Q: Which proteins are we starting from?

A: The target is a Planctomycetota 3-phenylpropionate/cinnamic acid dioxygenase ferredoxin subunit: MEGYELVAKESEFEQDGRKEVIVDDVPVLLIKQDGKYYAIEDVCSHDGQPLTDGPIENCQITCPRHGAKFDLATGAALCMPATEGIPTYDIKIEAGEIWLCEN

The binder is a nanobody, numbered sequentially along its chain: QVQLQESGGGLVQPGGSLRLSCAASGSGLDILAMGWYRQVPGKERELVATINFYGEIYFADSARGRFTISRGNAKNTVYLQMNNLKPEDTAVYYCWSVTLANPRHGTWGQGTQVTVSS

Computed backbone of the complex, before any changes:
């Protein structure tokens, strides 16, 4: 699949969850929440640390260290201390395989 | 543009220790975070540890308890102290950083080989 990188199988996500992956040398967090997939760069724009352990609620991930929130679908920063959003990834699912490409 | 240079890799016996160093150079050196990833042969690059501008530290589960991370006084150098090394720690270790001005898609070093073998 041109421009896309294979990162996981759907069978890894029979329940909601998350997976740390590398896409084109970028750390990315692949998330399944409420039956939908999201993919965001796994770096908080405020403190540079991973978002991996952040709570997910209402299609938002919260940085566990300072409370910055990001929208999973758009990557937008939703509250202080983050002032910049984070990149998101396009997701294609074909034949039970999950493929990512940067938006 | 930030450039990263790793040093301190090498061959060590099981149970031994190594200290890796990474120095950042270039213009715009307002480092937001620096840290280490490693790539075991045949596997994807994985996080080991990071330290940010505020001094906060993140460890991957595989590193917790045996490794420590610190930074130099100038805040453009990061160190990884690896203790009680095991053969499964054999990998190329890459320095990684992201800056305050552009916190997206960090920068990678060239890598330094760590080999744990009797």
């Amino acid at each position: 699949m041109e421009g896309y990188e294979l990162v996981a199988k759907e069978s890894e996500f029979e329940q909601d969850g998350r997976k740390e992956v590398i896409v084109d040398d970028v750390p990315v967090l692949l998330i399944k929440q409420d039956g939908k997939y999201y993919a965001i760069e796994d770096v908080c724009s405020h403190d540079g640390q991973p978002l991996t352990d952040g709570p997910i609620e209402n299609c938002q991930i919260t940085c566990p260290r300072h409370g910055a929130k990001f929208d999973l679908a758009t990557g937008a920063a939703l509250c202080m201390p983050a002032t910049e959003g984070i990149p998101t990834y396009d997701i294609k699912i074909e034949a039970g395989e999950i493929w990512l490409c940067e938006n | 543009q930030v450039q990263l240079q790793e040093s301190g890799g090498g061959l060590v016996q099981p149970g031994g220790s190594l200290r890796l160093s990474c120095a950042a150079s270039g213009s715009g050196l307002d480092i937001l975070a620096m840290g280490w990833y490693r790539q075991v042969p045949g596997k994807e690059r994985e996080l080991v540890a990071t330290i940010n501008f505020y001094g906060e530290i993140y460890f991957a589960d595989s590193a917790r308890g045996r490794f420590t991370i610190s930074r130099g006084n100038a805040k453009n150098t990061v160190y990884l102290q690896m203790n009680n090394l095991k053969p499964e720690d054999t990998a190329v270790y890459y320095c990684w950083s992201v800056t305050l001005a552009n916190p997206r898609h960090g920068t990678w070093g060239q890598g330094t080989q760590v080999t744990v073998s009797s």

Q: Where do they meet?

A: The site centres on the target's Val43 to Pro50 loop, flanked by acidic Asp25, Glu41 and Glu102, nonpolar Ile22, Val26, Pro27 and Pro87, and Arg65 and His66. All structures and binding outcomes here are computed from models, not measured.

Q: What happens with L32A/N52H/R104H/H105F?

A: Predicted binding is much weaker. The binder has no reliable placement, leaving in doubt Leu32's and Asn52's contacts around target Asp47, Arg104's with target Pro87, and His105's hydrogen bonds. No single edit can be blamed.

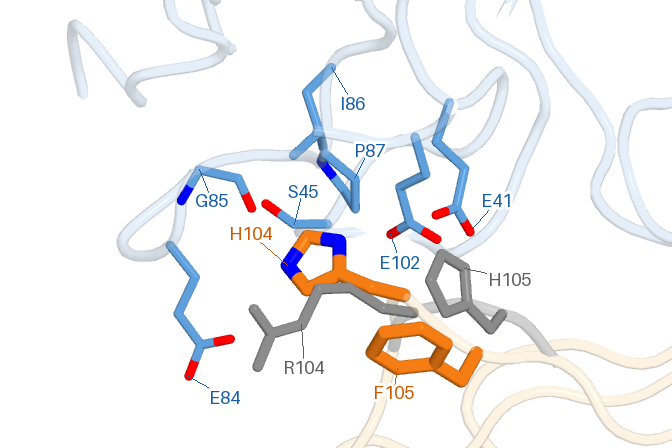
R104H/H105F overlaid on the earlier pose near target Glu41, Pro87 and Glu102, with old side chains gray, new ones orange and target residues blue. Throughout, dashed lines are the polar contacts of just the one model drawn; the text follows the consensus of the predictions, so the two can differ.

Q: And H105I alone?

A: It is predicted to be severely damaging, with no convincing pose. In CDR3, His105 hydrogen-bonds to target Glu41 and Glu102. Isoleucine's side chain cannot, which probably leaves those carboxylates poorly partnered.

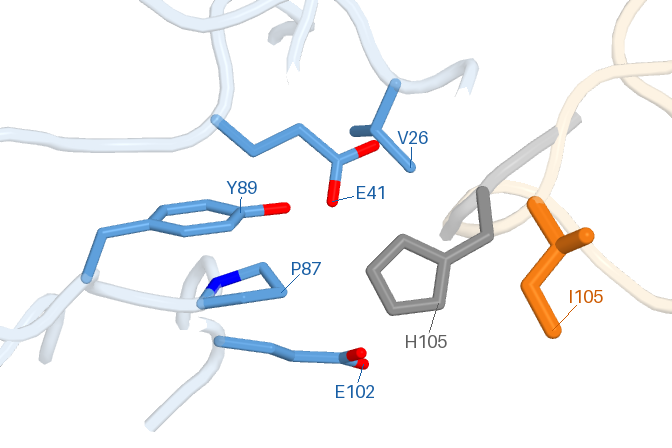
H105I beside target Val26, Glu41 and Glu102.

Q: What about T50Y?

A: Computed binding goes down sharply. Thr50, in CDR2, hydrogen-bonds to target Gln49, whereas the tyrosine version finds no dependable pose. The ring may be too large here.

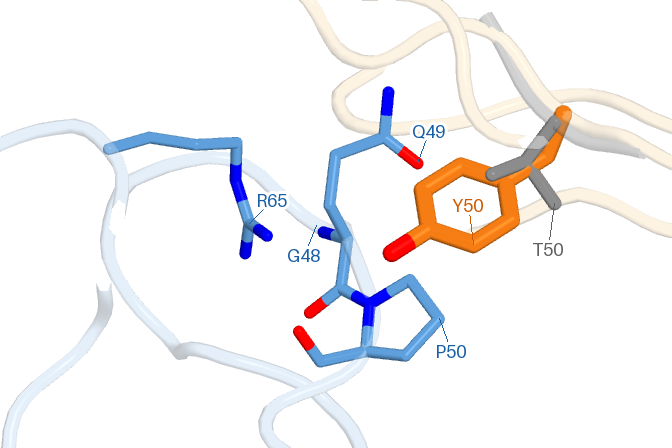
T50Y overlaid on the earlier pose near target Gln49 and Pro50.

Q: How does R104T fare?

A: The modelled interface improves greatly, and this becomes the working design. CDR3's Arg104 packs only against target Pro87, while threonine also meets target Glu41, Val43 and Ile86. A short, branched side chain apparently nestles closer, though binder Trp96 loses target Val43.

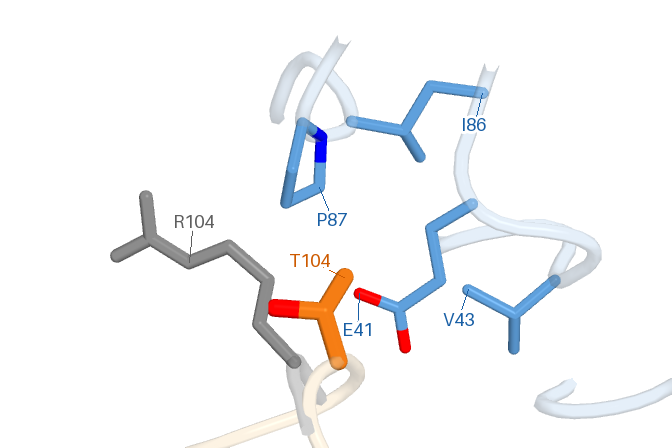
R104T among target Glu41, Val43, Ile86 and Pro87.

Q: What does L32G/Y58L/V98T/A101S do?

A: Predicted binding is stronger, so all four edits carry forward. CDR3's Thr98 adds a hydroxyl that hydrogen-bonds to the backbone of target Gly48, which valine only grazes. Leu58 keeps target Pro50 but gives up tyrosine's hydrogen bond to target Asp53. Gly32 sheds most of leucine's packing on the target loop, and Ser101 makes no lasting contact. Framework Arg45 also gains a salt bridge to target Asp25. The credit cannot be divided.

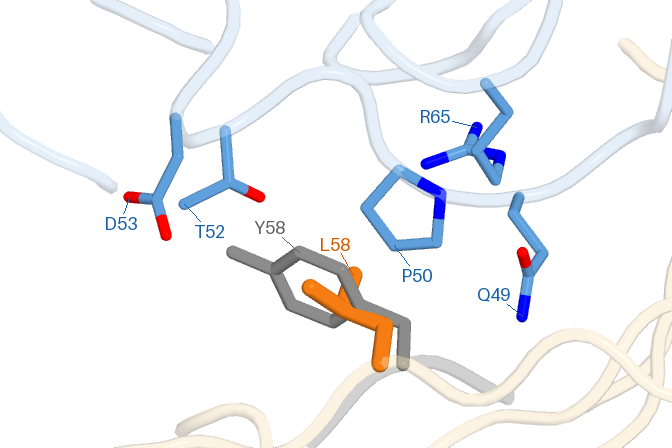
Y58L near target Pro50 and Asp53.

Q: What about A33F?

A: It scores far below the working design, without a trustworthy pose. CDR1's Ala33 lies against target Gly48 and Gln49, probably leaving no room for a phenyl ring.

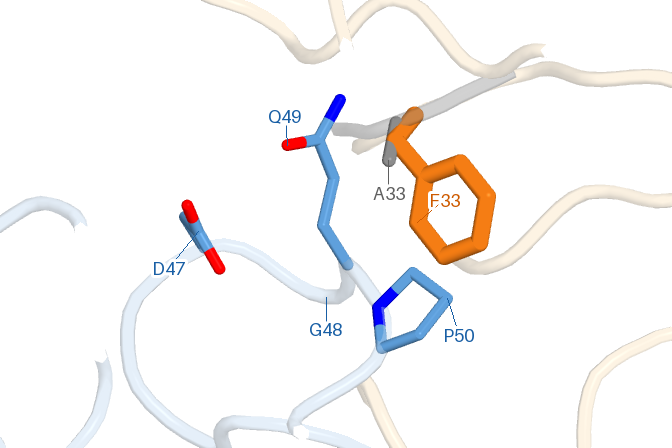
A33F beside target Gly48 and Gln49.

Q: And G28D?

A: It is predicted to be tolerated, with no real gain, and is not kept. Neither residue at this CDR1 position holds a target contact, though binder Leu47 picks up target Pro50.

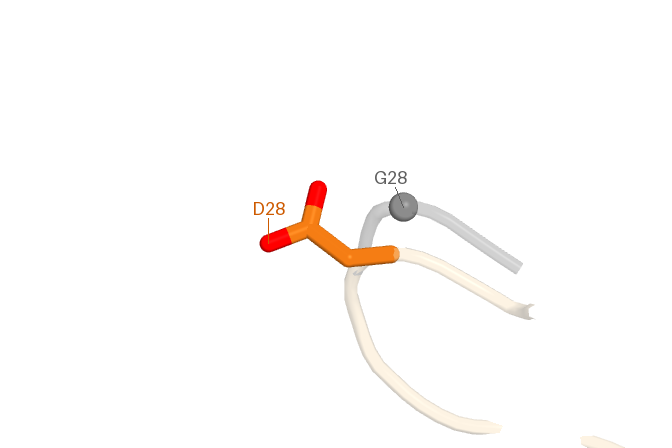
G28D, with no target residue close enough to draw.

Q: How does G32Y/W96Q/T104L/G106A turn out?

A: The modelled interface deteriorates badly, and the pose is uncertain. The edits replace Trp96, which now rests on target Pro50, and the closely packed Thr104, while enlarging glycines that skim target Asp47 and Glu41. Lost packing or crowding could be responsible.

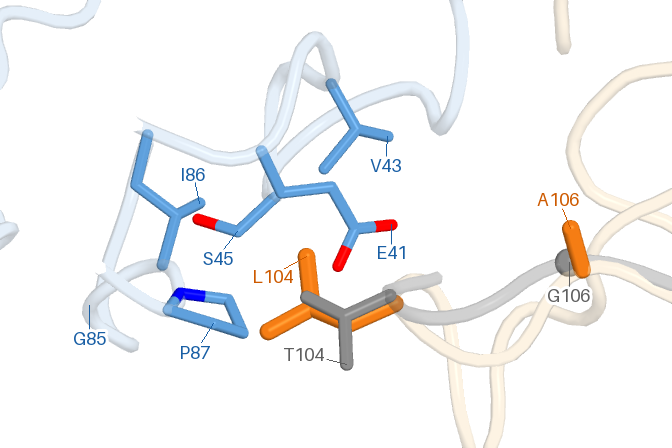
T104L/G106A overlaid on the earlier pose near target Glu41, Val43 and Pro87.

Q: What about G28I/L29V/T104R/H105T?

A: Computed binding goes down. Arg104 forms salt bridges with target Glu41 and Glu102 but lacks threonine's contact with target Val43. Thr105 merely brushes Glu41, losing histidine's hydrogen bonds and its packing on target Val26. Binder positions 28 and 29 stay out of contact. The salt bridges seemingly fail to offset the losses.

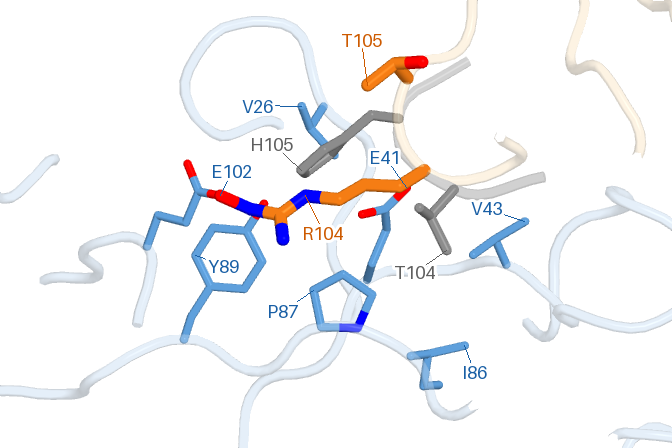
T104R/H105T near target Val26, Glu41, Val43 and Glu102.

Q: What does G55D do?

A: It is predicted to be advantageous and joins the working design. Neither glycine nor aspartate here steadily touches the target, so the effect may come through CDR2's shape. Binder Asn52 gains a backbone hydrogen bond to target Gln49, Glu56 reaches target Arg65 and Leu47 meets target Thr52, while Ala33 loses target Gly48.

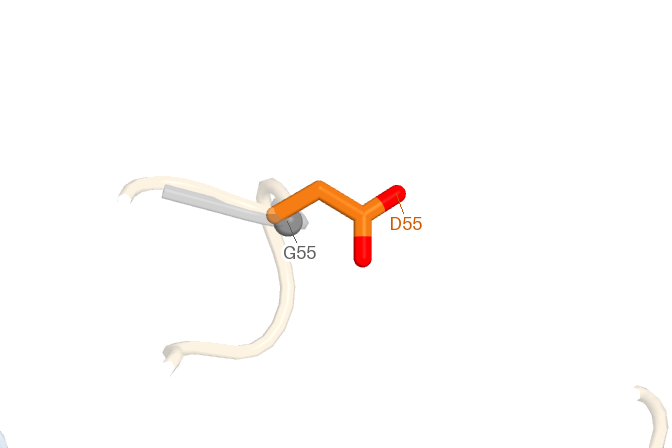
G55D, with no target residue within drawing range.

Q: And G32L/I57K/L58D/T98V?

A: Predicted binding is far weaker, with no settled pose. Val98 lacks the hydroxyl that bonds to target Gly48, and Asp58 puts a charge where leucine covers target Pro50. Either could hurt, but neither is separated from the edits at binder positions 32 and 57, which only skim the target beforehand.

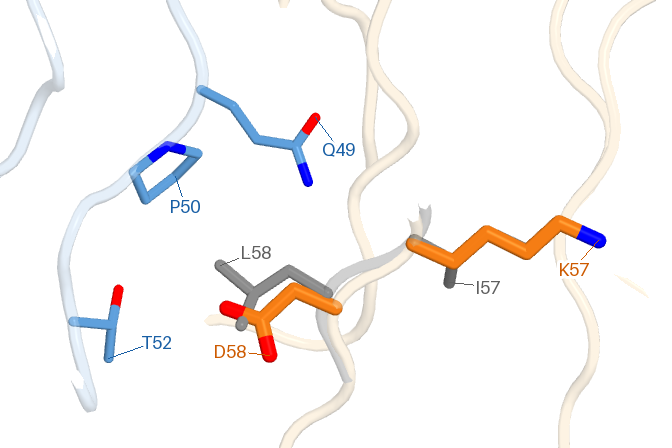
L58D/I57K overlaid on the earlier pose near target Gln49, Pro50 and Thr52.

Q: How about T50I/F59I/L100I/G106K?

A: This candidate scores far below the working design and cannot be placed reliably. Thr50 packs against target Gln49 and Pro50, Leu100 against target Asp47, and Gly106 grazes target Glu41, while Phe59 has no steady contact. Extra bulk at 50 or 106 is one possible cause.

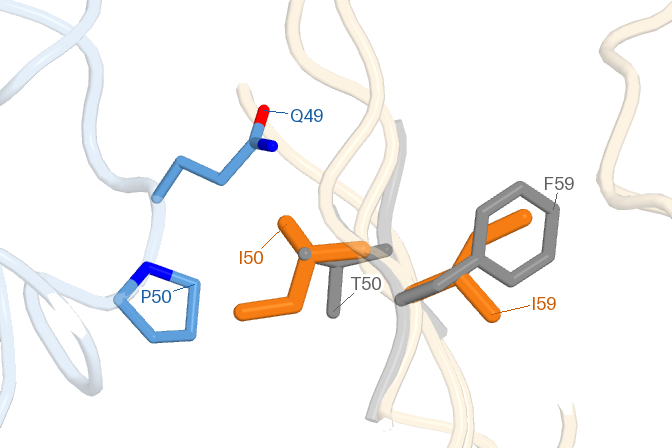
T50I/F59I overlaid on the earlier pose near target Gln49 and Pro50.

Q: What happens with I51Y?

A: It is predicted to be highly damaging. Old and new residues alike only brush target Gln49, but binder Ala33 and Thr50 stop packing on Gln49, and Leu47 leaves target Thr52. Other contacts appear, including binder Phe53 on target His46, so the ring may be shifting CDR2.

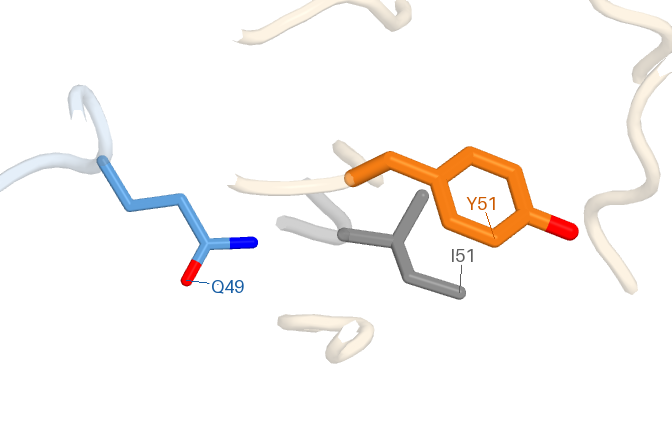
I51Y near target Gln49.

Q: And I57K by itself?

A: Computed binding is about unchanged, and the edit is left out. Lysine, like isoleucine, hardly reaches target Gln49. This suggests that the other edits drive the drop with G32L/I57K/L58D/T98V.

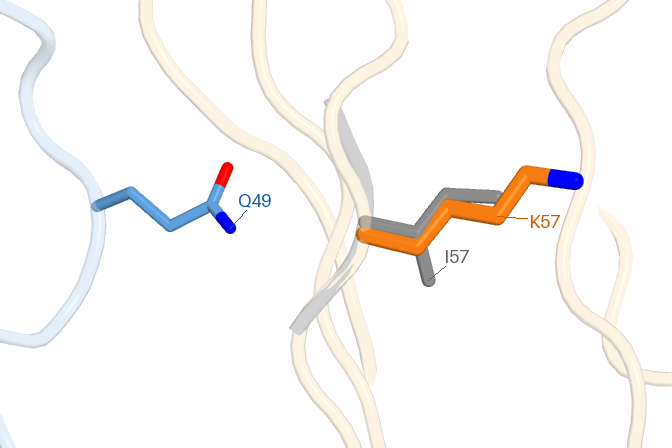
I57K near target Gln49.

Q: What about N52W/F53R/Y54N/T104N?

A: The modelled interface deteriorates steeply, leaving no credible pose. The edits replace Asn52, which hydrogen-bonds to target Asp47 and Gln49, the rings of Phe53 and Tyr54 on target Asp47 and His66, and Thr104 against target Val43. Their separate effects are unknown.

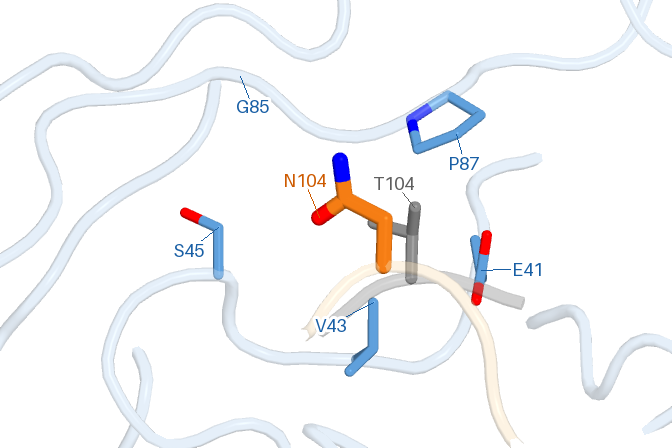
T104N overlaid on the earlier pose near target Glu41, Val43 and Pro87.

Q: How does I51F fare?

A: Predicted binding is much weaker. Phenylalanine still just grazes target Gln49, and neighbouring contacts rearrange as they do with tyrosine. That points to the ring's bulk, rather than tyrosine's hydroxyl, as the likely problem.

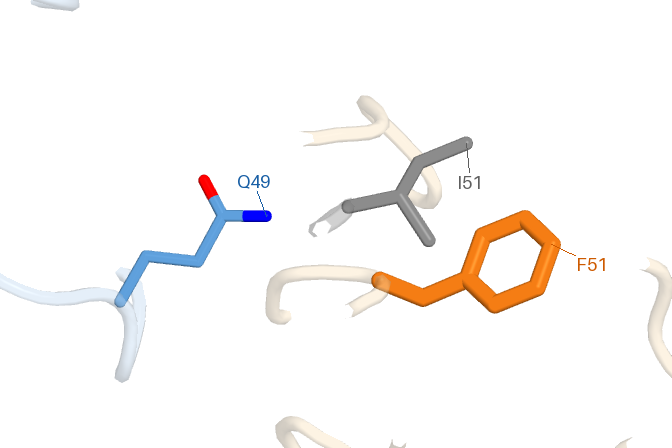
I51F near target Gln49.

Q: Which design comes out best overall?

A: The one carrying L32G/G55D/Y58L/V98T/A101S/R104T, which scores far above the start and has a confidently modelled interface: QVQLQESGGGLVQPGGSLRLSCAASGSGLDIGAMGWYRQVPGKERELVATINFYDEILFADSARGRFTISRGNAKNTVYLQMNNLKPEDTAVYYCWSTTLSNPTHGTWGQGTQVTVSS

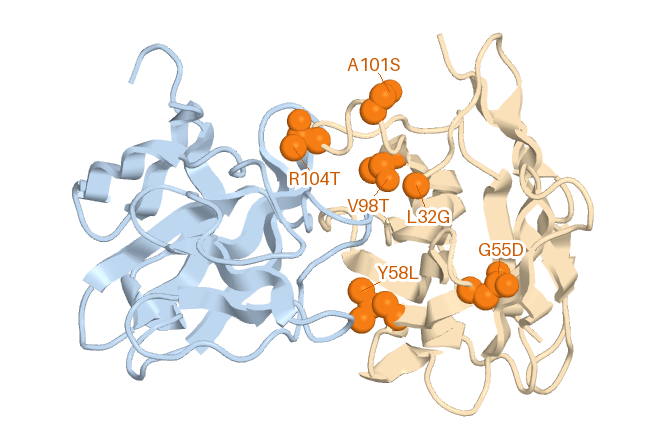
The final complex, with the target pale blue, the binder pale orange and the side chains that differ from the start as orange spheres.

Q: So what does this target want from a binder?

A: In CDR3, the predictions favor compact threonine at 104, against target Glu41, Val43 and Pro87, and histidine at 105, hydrogen-bonding to target Glu41 and Glu102. Along the target's Asp47 to Pro50 stretch, they favor small residues at binder positions 33 and 50, isoleucine at 51 and, probably indirectly, aspartate at 55.

Other contacts are not tested singly. Binder Asn52 and Thr98 supply hydrogen bonds to that stretch, Leu58 and Trp96 cover target Pro50, and Phe53 and Tyr54 lay rings on target Asp47 and His66. Framework Arg45 pairs with target Asp25, while Tyr37 and Trp108 cover target Pro27.

The predictions argue against aromatic rings at binder positions 33, 50 and 51, against giving up His105's hydrogen bonds, and against choosing arginine at 104 simply because the target is acidic.